# Refining a nanobody against a DUF7768 protein

The target is a DUF7768 domain-containing protein from Bacillota, and the sequence shown may be one domain of it. Its binding site spans a helix, nearby strands and their flanking loops.

Target sequence: MKKAYICSPYRAESEKEMKRNLEYARELTRKALEDGMAPVTPHLYMTQCLNEEDPWEREIGLKAGLELLKGCDFLMVGIRYGISEGMNKEIVAAEVVGLDVVNADKLHYKLKDEKLRGSV

The binder is a nanobody, which recognizes its target through three loops, CDR1 to CDR3, and the framework around them.

Starting binder: EVQLVESGGGLVQPGGSLRLSCAASGYTFSFIPKGWYRQAPGKGREFVAAIAGDGTTAYADSVKGRFTISRDNSKNTVYLQMNSLRAEDTAVYYCAARDIDLGGRKYWGQGTQVTVSS

This is the structural model for those sequences.
């Protein structure tokens, strides 16, 4: 079973945007499960355990997330709401470790369409 | 289709500096991470530096503090400033770009030779 790191926005300035981002993260996590993958979605739980406003706690969360990313087989990027600062750090980290990166959005489900697939 | 063209390689003495450029042509995306990789003779290709669309950077430990990646989005160009060069930096340097909108495919340039030798 392949492990997929779920990369989507989580930090927001409003509670409404935060709820939107968490819902999207759940949606992407569900999609990975339905596709027979093991999703790793740290921003679904670490943000409940750490204070994002504390620079030390934010650093701890970012470092922990990057360690989990290294253990994954690929990065699933959800770009529906753009690419946030945290997402850019994860995308660059995937380049550092050499992970495959795929677009996780529903319109690109099964990006293994034989004519347009690009990840390998 | 994206094409990447590297330039700026050459021969330099230890402790010297070089600046590599990578110009992209075709449709270029501000969200595409771009990066530099290198391959020494007899070795695999290794990561050197990457820059994301928002300017977020990362570096291999072996080059931190000596190399700086930067970009000029108006010219679709990524640069690698290499200072304090060492013999172990000798390699073919490749520019790469990842197109996240098209499923995450990585595109490579042809490479430019950097030789650090007395």
């Amino acid at each position: 079973m392949k492990k997929a790191y779920i990369c989507s926005p989580y930090r927001a300035e409003s509670e409404k945007e935060m709820k939107r981002n968490l819902e999207y993260a759940r949606e992407l996590t569900r999609k990975a499960l339905e596709d027979g993958m093991a999703p790793v979605t740290p921003h679904l739980y670490m943000t409940q355990c750490l204070n994002e406003e504390d620079p030390w706690e934010r650093e701890i969360g970012l470092k922990a997330g990057l360690e989990l990313l290294k253990g994954c087989d690929f990065l699933m990027v959800g770009i529906r709401y753009g690419i946030s600062e945290g997402m850019n750090k994860e995308i660059v980290a995937a380049e550092v470790v050499g992970l495959d990166v795929v677009n996780a959005d529903k319109l690109h489900y099964k990006l293994k369409d034989e004519k347009l697939r690009g990840s390998v | 289709e994206v094409q990447l063209v590297e330039s700026g390689g050459g021969l330099v003495q230890p402790g010297g500096s070089l600046r590599l450029s990578c110009a992209a042509s075709g449709y270029t995306f501000s969200f595409i991470p771009k990066g530099w990789y290198r391959q020494a003779p007899g070795k695999g290709r290794e990561f050197v530096a990457a820059i994301a669309g928002d300017g977020t950077t990362a570096y291999a430990d072996s080059v931190k503090g000596r190399f700086t990646i930067s970009r000029d989005n108006s010219k679709n160009t990524v640069y690698l400033q290499m200072n304090s060069l060492r013999a172990e930096d000798t390699a073919v340097y490749y520019c790469a770009a990842r197109d996240i909108d098209l499923g995450g495919r990585k595109y490579w340039g042809q490479g430019t030779q950097v030789t650090v030798s007395s």

Every structure here is predicted, and the binding outcomes are computed from those structures, not measured. Residues are numbered sequentially along each chain, without an antibody numbering scheme. All mutations are in the binder, and each is made on the best design so far.

## Design 1: F31S and G53E

Do F31S in CDR1 and G53E in CDR2 give better predicted affinity than the starting binder has? No, about equal affinity.

Phe31 rests against the target's Ile83, which the smaller serine only grazes. Position 53 brushes the target's Asn88 as either glycine or glutamate, while the binder's Thr56 loses contact with that residue. The aromatic contact seems dispensable, though the mutations could offset each other. Neither is kept.

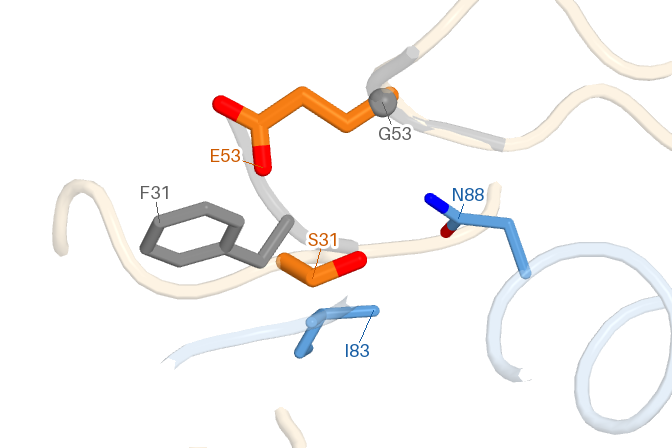
F31S and G53E near the target's Ile83 and Asn88, with old side chains in gray, new ones in orange and target residues in blue. In every panel, a dashed line is a polar contact in that particular model; some don't hold up in repeat predictions, and the text doesn't count them.

## Design 2: R98V

Can the R98V variant, altered in CDR3, out-bind the starting binder in the prediction? No, it falls short.

Arg98 forms a salt bridge with the target's Glu95, hydrogen-bonds to its Leu99 backbone and lies against its Val101. Valine retains only the Val101 contact, and the binder's Thr56 and Ile100 each lose a contact too. A short, uncharged side chain apparently cannot replace arginine's reach and charge, so Arg98 stays.

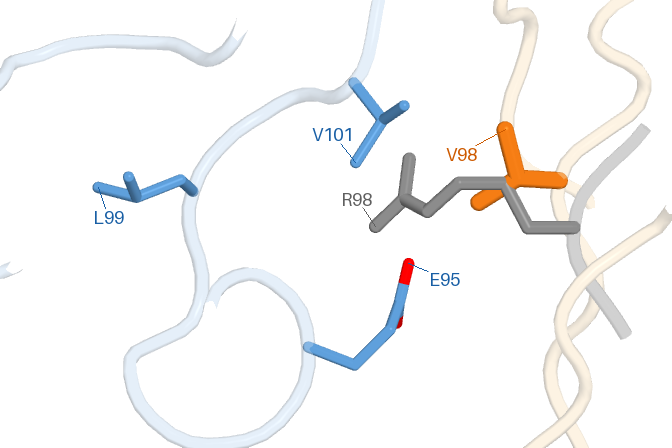
R98V with the target's Glu95, Leu99 and Val101.

## Design 3: A52N and G103A

What happens to predicted affinity when A52N enters CDR2 and G103A enters CDR3? It falls sharply.

Beforehand, Ala52 sits against the target's Asn88, and Gly103 skims target residues 101 to 103. The variant has no reliably modelled binding position, so its contacts cannot be read. Both mutations add bulk, but either could be responsible, and both are dropped.

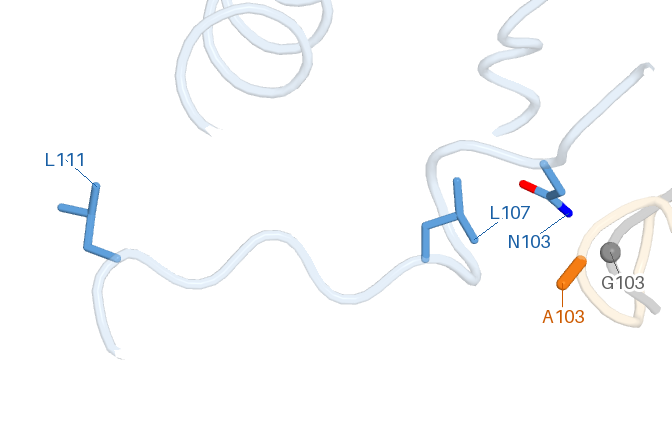
G103A with the target's Asn103, Leu107 and Leu111.

## Design 4: G103N

Is G103N a mutation you would regret ordering, going by the prediction? No, it improves binding.

Like glycine, the new asparagine only brushes the target's Val101, Val102 and Asn103. Nearby, the binder's Asp101 gains a backbone hydrogen bond to the target's Asn103, while Thr56 slips off the target's Asn88. The benefit may be indirect, with asparagine favoring a loop shape that fits better. This becomes the best design so far.

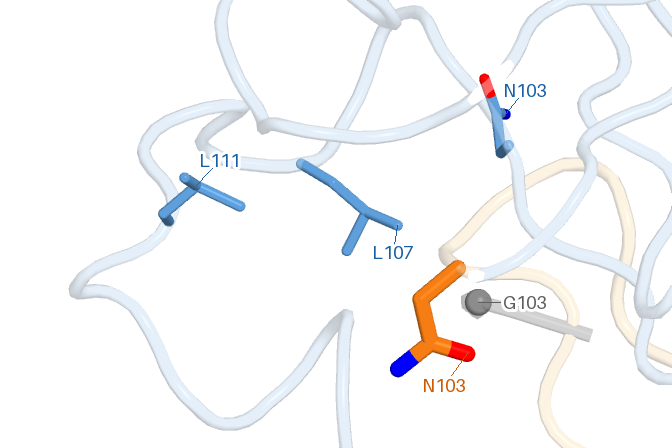
G103N with the target's Asn103, Leu107 and Leu111.

## Design 5: I100V

Is the predicted effect of I100V, in CDR3, enhancing, neutral or detrimental? Detrimental.

In the best design so far, Ile100 nestles against the target's Val77 and Ile91 and makes a backbone hydrogen bond to its Asn103. Valine, one carbon smaller, keeps only the Val77 contact. This hydrophobic patch seems to need isoleucine's extra reach, and Ile100 stays.

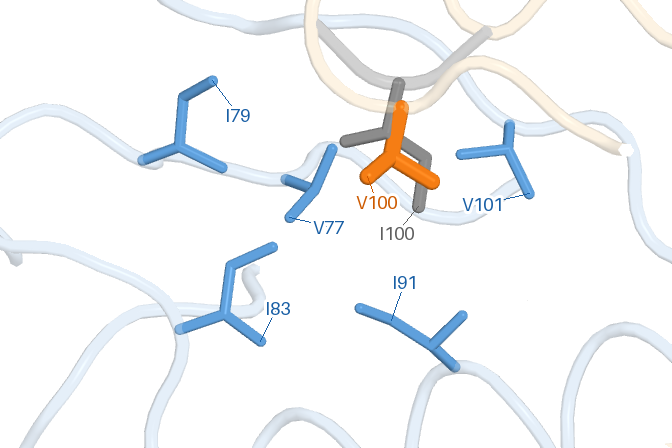
I100V with the target's Val77, Ile79, Ile83, Ile91 and Val101.

## Design 6: G53R and D101H

What is the predicted effect on binding of G53R in CDR2 with D101H in CDR3? Positive.

Arg53 grazes the target's Asn88, as glycine does. His101 preserves the backbone hydrogen bond to the target's Asn103 and adds contact with its Ile79, plausibly because a largely neutral ring suits a hydrophobic neighbor better than a carboxylate does. The binder's Pro33 and Ala50 also gain contact with the target's Glu95, and Ala50 with its Val92. The credit cannot be divided, and both mutations are carried forward.

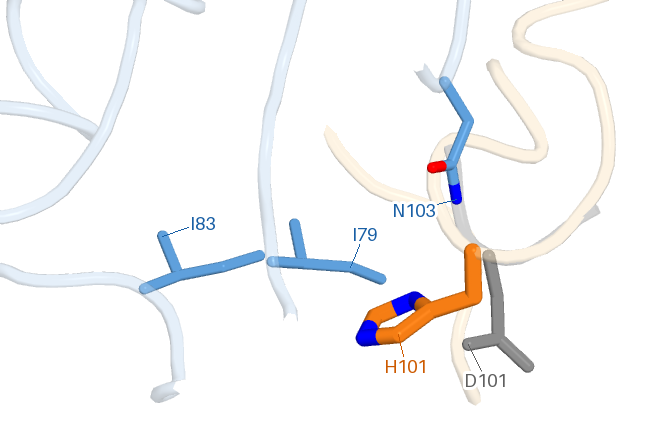
D101H with the target's Ile79, Ile83 and Asn103.

## Design 7: R98Y

Does R98Y give better predicted affinity than the best design so far has? No, far poorer affinity.

Arg98 here bridges to the target's Glu95 and touches its Val101. With tyrosine, no dependable binding position emerges. Tyrosine is large but, like valine, lacks a positive charge, which suggests that size cannot substitute for the salt bridge. Arg98 remains.

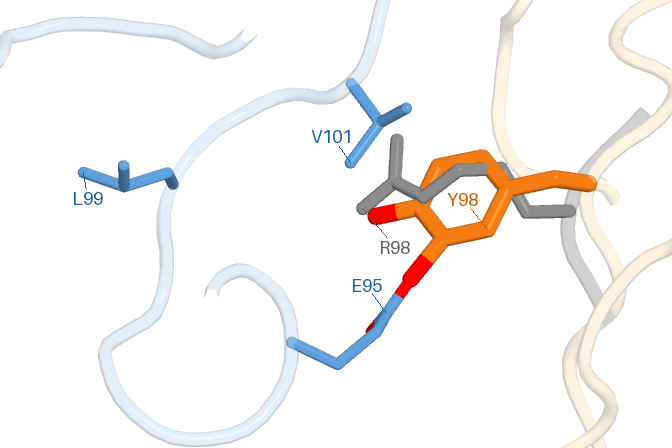
R98Y with the target's Glu95, Leu99 and Val101.

## Design 8: I51V and G104F

Can a variant with I51V in CDR2 and G104F in CDR3 out-bind the best design so far? No, it is predicted to fall short.

Position 51 hardly touches the target's Val92 either way. Gly104 just brushes the target's Val101, whereas phenylalanine spreads across its Val77, Ile79, Val101, Val102 and Asn103. Other contacts appear too, but the binder's Ile100 trades the target's Val77 and Ile91 for Ile79, and Ala50 leaves Val92. The ring may displace Ile100, although I51V could share the blame. Both are discarded.

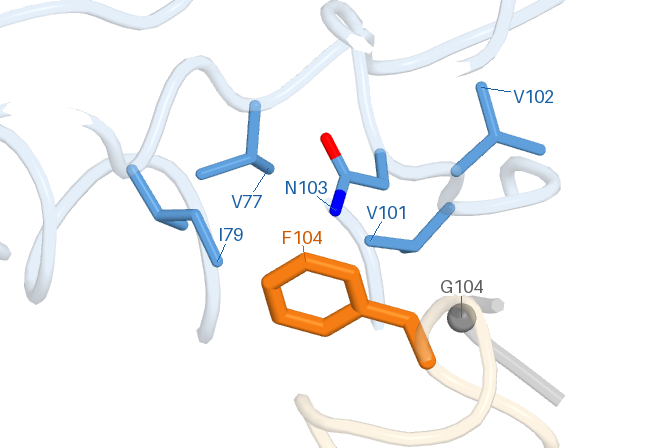
G104F with the target's Val77, Ile79, Val101, Val102 and Asn103.

## Design 9: I32F

What happens to predicted affinity when I32F is introduced into CDR1? It holds steady.

Ile32 leans on the target's Ile83, while phenylalanine finds no consistent partner. The binder's Ala50 also loses the target's Val92 and Glu95. These contacts seem to contribute little here, but the mutation brings no gain and Ile32 stays.

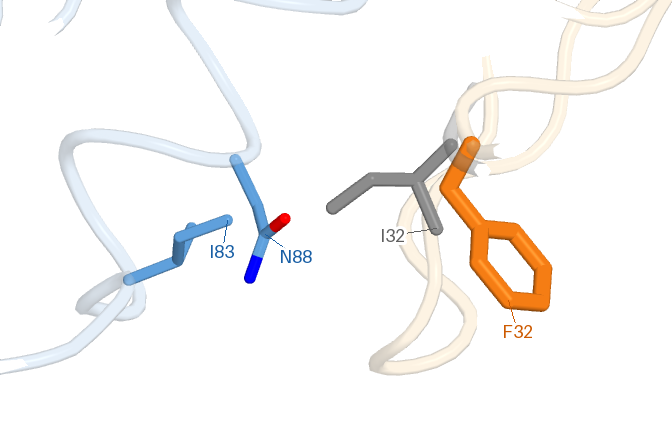
I32F with the target's Ile83 and Asn88.

## Design 10: A50L and I100T

Would you regret ordering A50L in CDR2 together with I100T? Probably; predicted binding gets much worse.

Ala50 lies against the target's Val92 and Glu95, and Ile100 against its Val77 and Ile91. The variant cannot be placed on the target with confidence. Leucine may crowd the helix, and threonine puts a shorter, polar group on a hydrophobic patch, but their effects cannot be separated. Neither is kept.

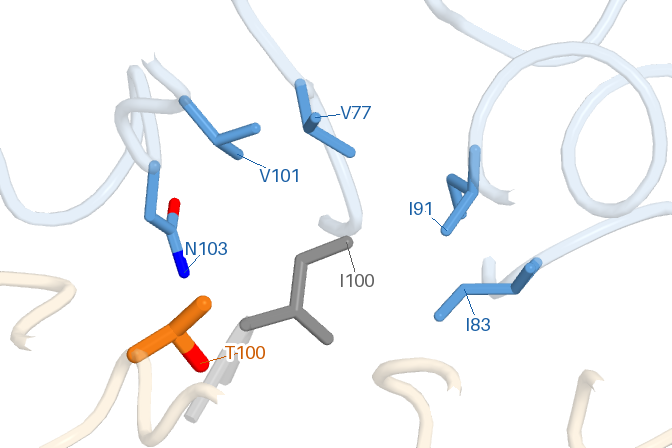
I100T, with the variant laid onto the earlier design's pose, near the target's Val77, Ile83, Ile91, Val101 and Asn103.

## Design 11: N103G

How would you classify the predicted effect of N103G: enhancing, neutral or detrimental? Detrimental.

Both residues only skim target residues 101 to 103, with glycine also brushing the target's Lys106. The binder's Ala50 loses the target's Val92 and Glu95, but that also happens in Design 9 without penalty. The contacts therefore explain little, and a floppier loop is one possible cause. The asparagine stays.

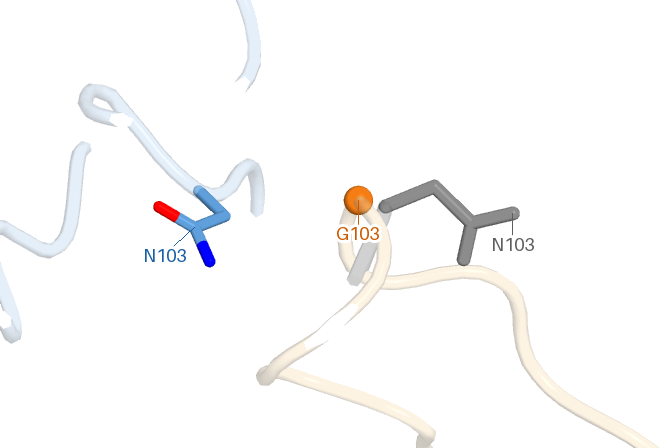
N103G beside the target's Asn103.

## Design 12: P33T

What is the predicted effect of P33T, in CDR1, on binding? Positive.

Pro33 touches the target's Ile91 and Glu95 but cannot donate a hydrogen bond. Threonine gives up Ile91, stays against Glu95 and hydrogen-bonds to it. The binder's Ile32 picks up Ile91, and its Ile100 shifts from Ile91 toward the target's Ile79 and Asn103, while Ala50 and Thr56 each lose a contact. The gain could come from the new bond, or from the repacking that replacing rigid proline allows. P33T joins the best design so far.

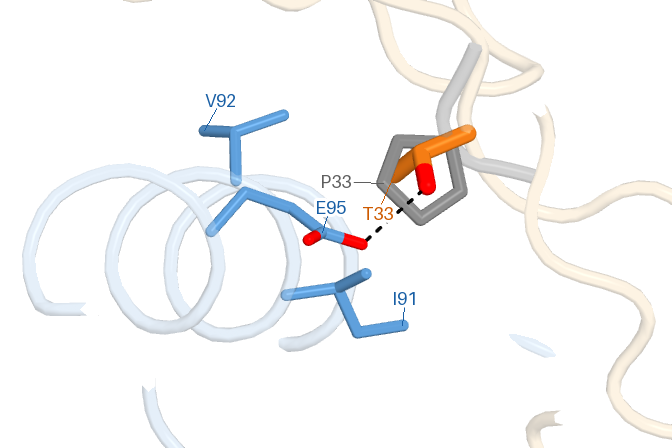
P33T with the target's Ile91, Val92 and Glu95.

## Design 13: T33V and N103G

Do T33V and N103G together give better predicted affinity than the best design so far has? No, about equal affinity.

Valine loses threonine's hydrogen bond but touches the target's Ile91 and Glu95. The binder's Asn103 now rests on the target's Val102 and Leu107 and hydrogen-bonds to the backbone of the target's Asn103, whereas glycine makes only glancing contacts. The tie suggests that neither hydrogen bond is essential. Valine may compensate for glycine, or glycine may cost less in this setting. Neither is adopted.

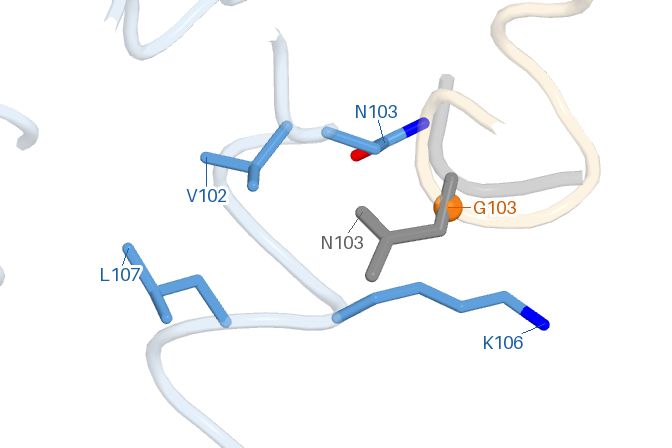
N103G with the target's Val102, Asn103, Lys106 and Leu107.

## Design 14: I100R

Is the I100R variant predicted to out-bind the best design so far? No, it falls far short.

Ile100 fits against the target's Val77, Ile79 and Asn103. Arginine keeps the backbone hydrogen bond to Asn103 but none of that packing, and the binder's Asn103 loses its own hydrogen bond. As with valine, poorer hydrophobic packing is the likely cause, here compounded by a charge. Ile100 remains.

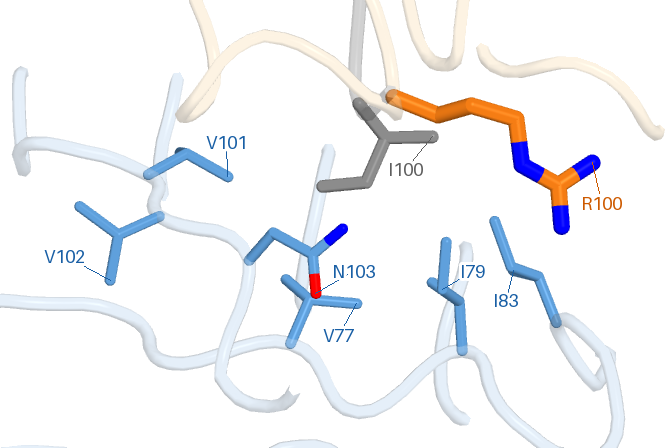
I100R with the target's Val77, Ile79, Ile83, Val101, Val102 and Asn103.

## Design 15: R98Y and N103F

What happens to predicted affinity when R98Y and N103F are introduced together? It falls steeply.

Tyr98 touches the target's Val101 and hydrogen-bonds to its backbone, but the salt bridge to Glu95 is gone. Phe103 only grazes the target's Val101 and Val102, giving up asparagine's packing and hydrogen bond, and the binder's Ile100 leaves the target's Val77. R98Y alone is very damaging in Design 7, so this result says little about phenylalanine. Both are dropped.

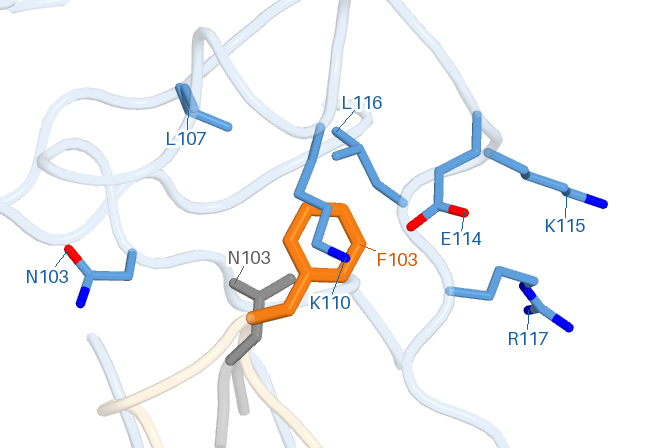
N103F with the target's Asn103, Leu107, Lys110 and residues 114 to 117.

## Design 16: H101I

Would the prediction make you regret ordering H101I? Not really; binding is essentially unchanged.

His101 now makes a backbone hydrogen bond to the target's Lys106. Isoleucine lacks it and lightly touches the target's Ile79, Asn103 and Lys106. The position apparently needs neither that bond nor a ring, but with no gain, His101 stays.

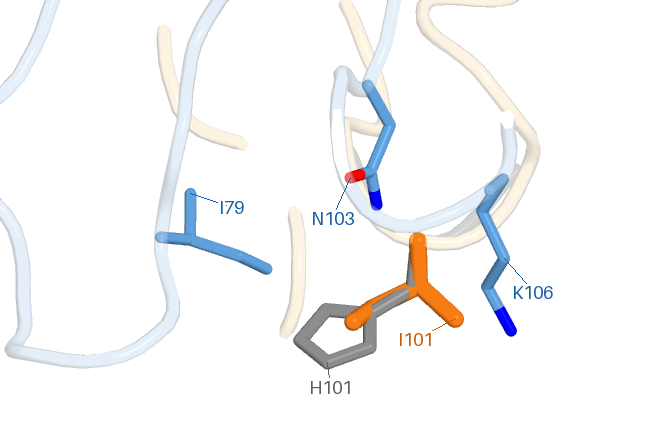
H101I with the target's Ile79, Asn103 and Lys106.

## Design 17: L102D

Is L102D, in CDR3, predicted to be enhancing, neutral or detrimental? Neutral.

Leu102 has no lasting contact with the target. Aspartate just brushes the target's Lys106 and forms no salt bridge. The side chain probably faces mostly solvent, where such a change matters little. Leu102 is retained.

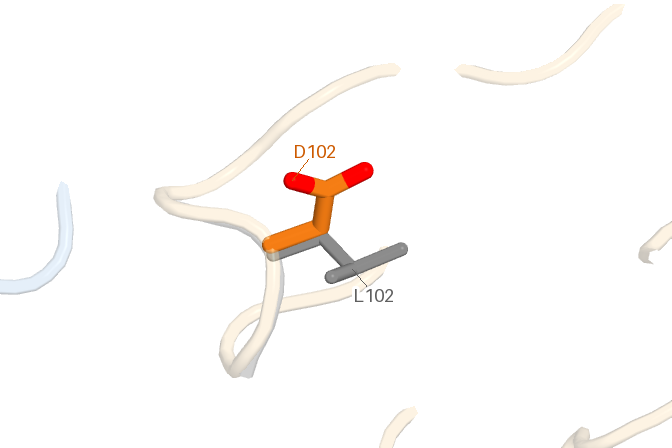
L102D, with no target residue close enough to be drawn.

## Design 18: I32L and A52L

How do I32L and A52L together affect predicted binding? Negatively, and by a wide margin.

Ile32 touches the target's Ile83 and Ile91, while leucine keeps only Ile91. Leu52 adds the target's Val92 to alanine's contact with Asn88. However, the binder's Asp54 stops packing against Asn88, its Thr56 leaves the target's Lys89, and its Asn103 loses a hydrogen bond. Bulk at 52 may push CDR2 off the helix, which would also fit Design 3, but neither design isolates that position. Both mutations are rejected.

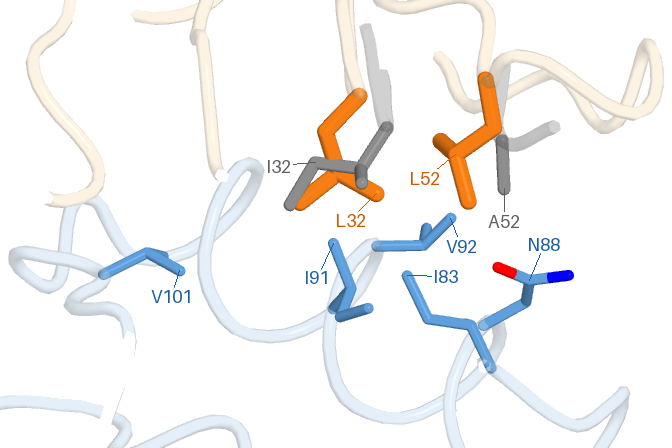
I32L and A52L with the target's Ile83, Asn88, Ile91, Val92 and Val101.

## The resulting binder

Design 12 is the best overall, carrying P33T, G53R, D101H and G103N. It is predicted to bind far better than the starting binder, and its interface is modelled with confidence.

Final binder: EVQLVESGGGLVQPGGSLRLSCAASGYTFSFITKGWYRQAPGKGREFVAAIARDGTTAYADSVKGRFTISRDNSKNTVYLQMNSLRAEDTAVYYCAARDIHLNGRKYWGQGTQVTVSS

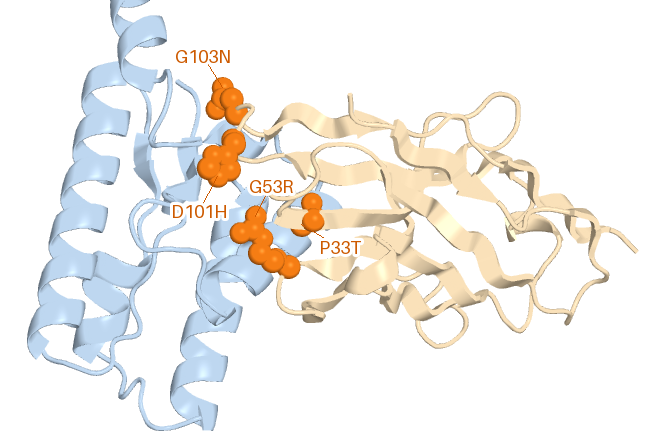
The whole final complex, with the target in pale blue, the binder in pale orange and side chains that differ from the start as orange spheres.

## What this target wants

The predictions favor a binder that surrounds the target's Glu95 with partners: salt bridges from Arg98 and the binder's Lys106, and hydrogen bonds from Tyr37 and Thr33. Arginine at 98 is preferred to both uncharged replacements, while valine may also serve at 33. The binder's Phe47 on the target's Glu95 and Val96, and its Asp54 on the target's Asn88, add support, though neither is varied here.

The predictions also favor isoleucine at binder position 100, against the target's Val77 and Ile79, over shorter or charged side chains. Asparagine is favored at 103, beside the target's Val102, Asn103 and Leu107, though glycine ties when paired with Val33. Position 101 accepts histidine or isoleucine, and 102 accepts leucine or aspartate.

Extra bulk at binder positions 50, 52 and 104 looks best avoided, with the caution that each is tested only alongside another mutation. New contacts are not enough to raise predicted affinity when they come at the expense of established ones.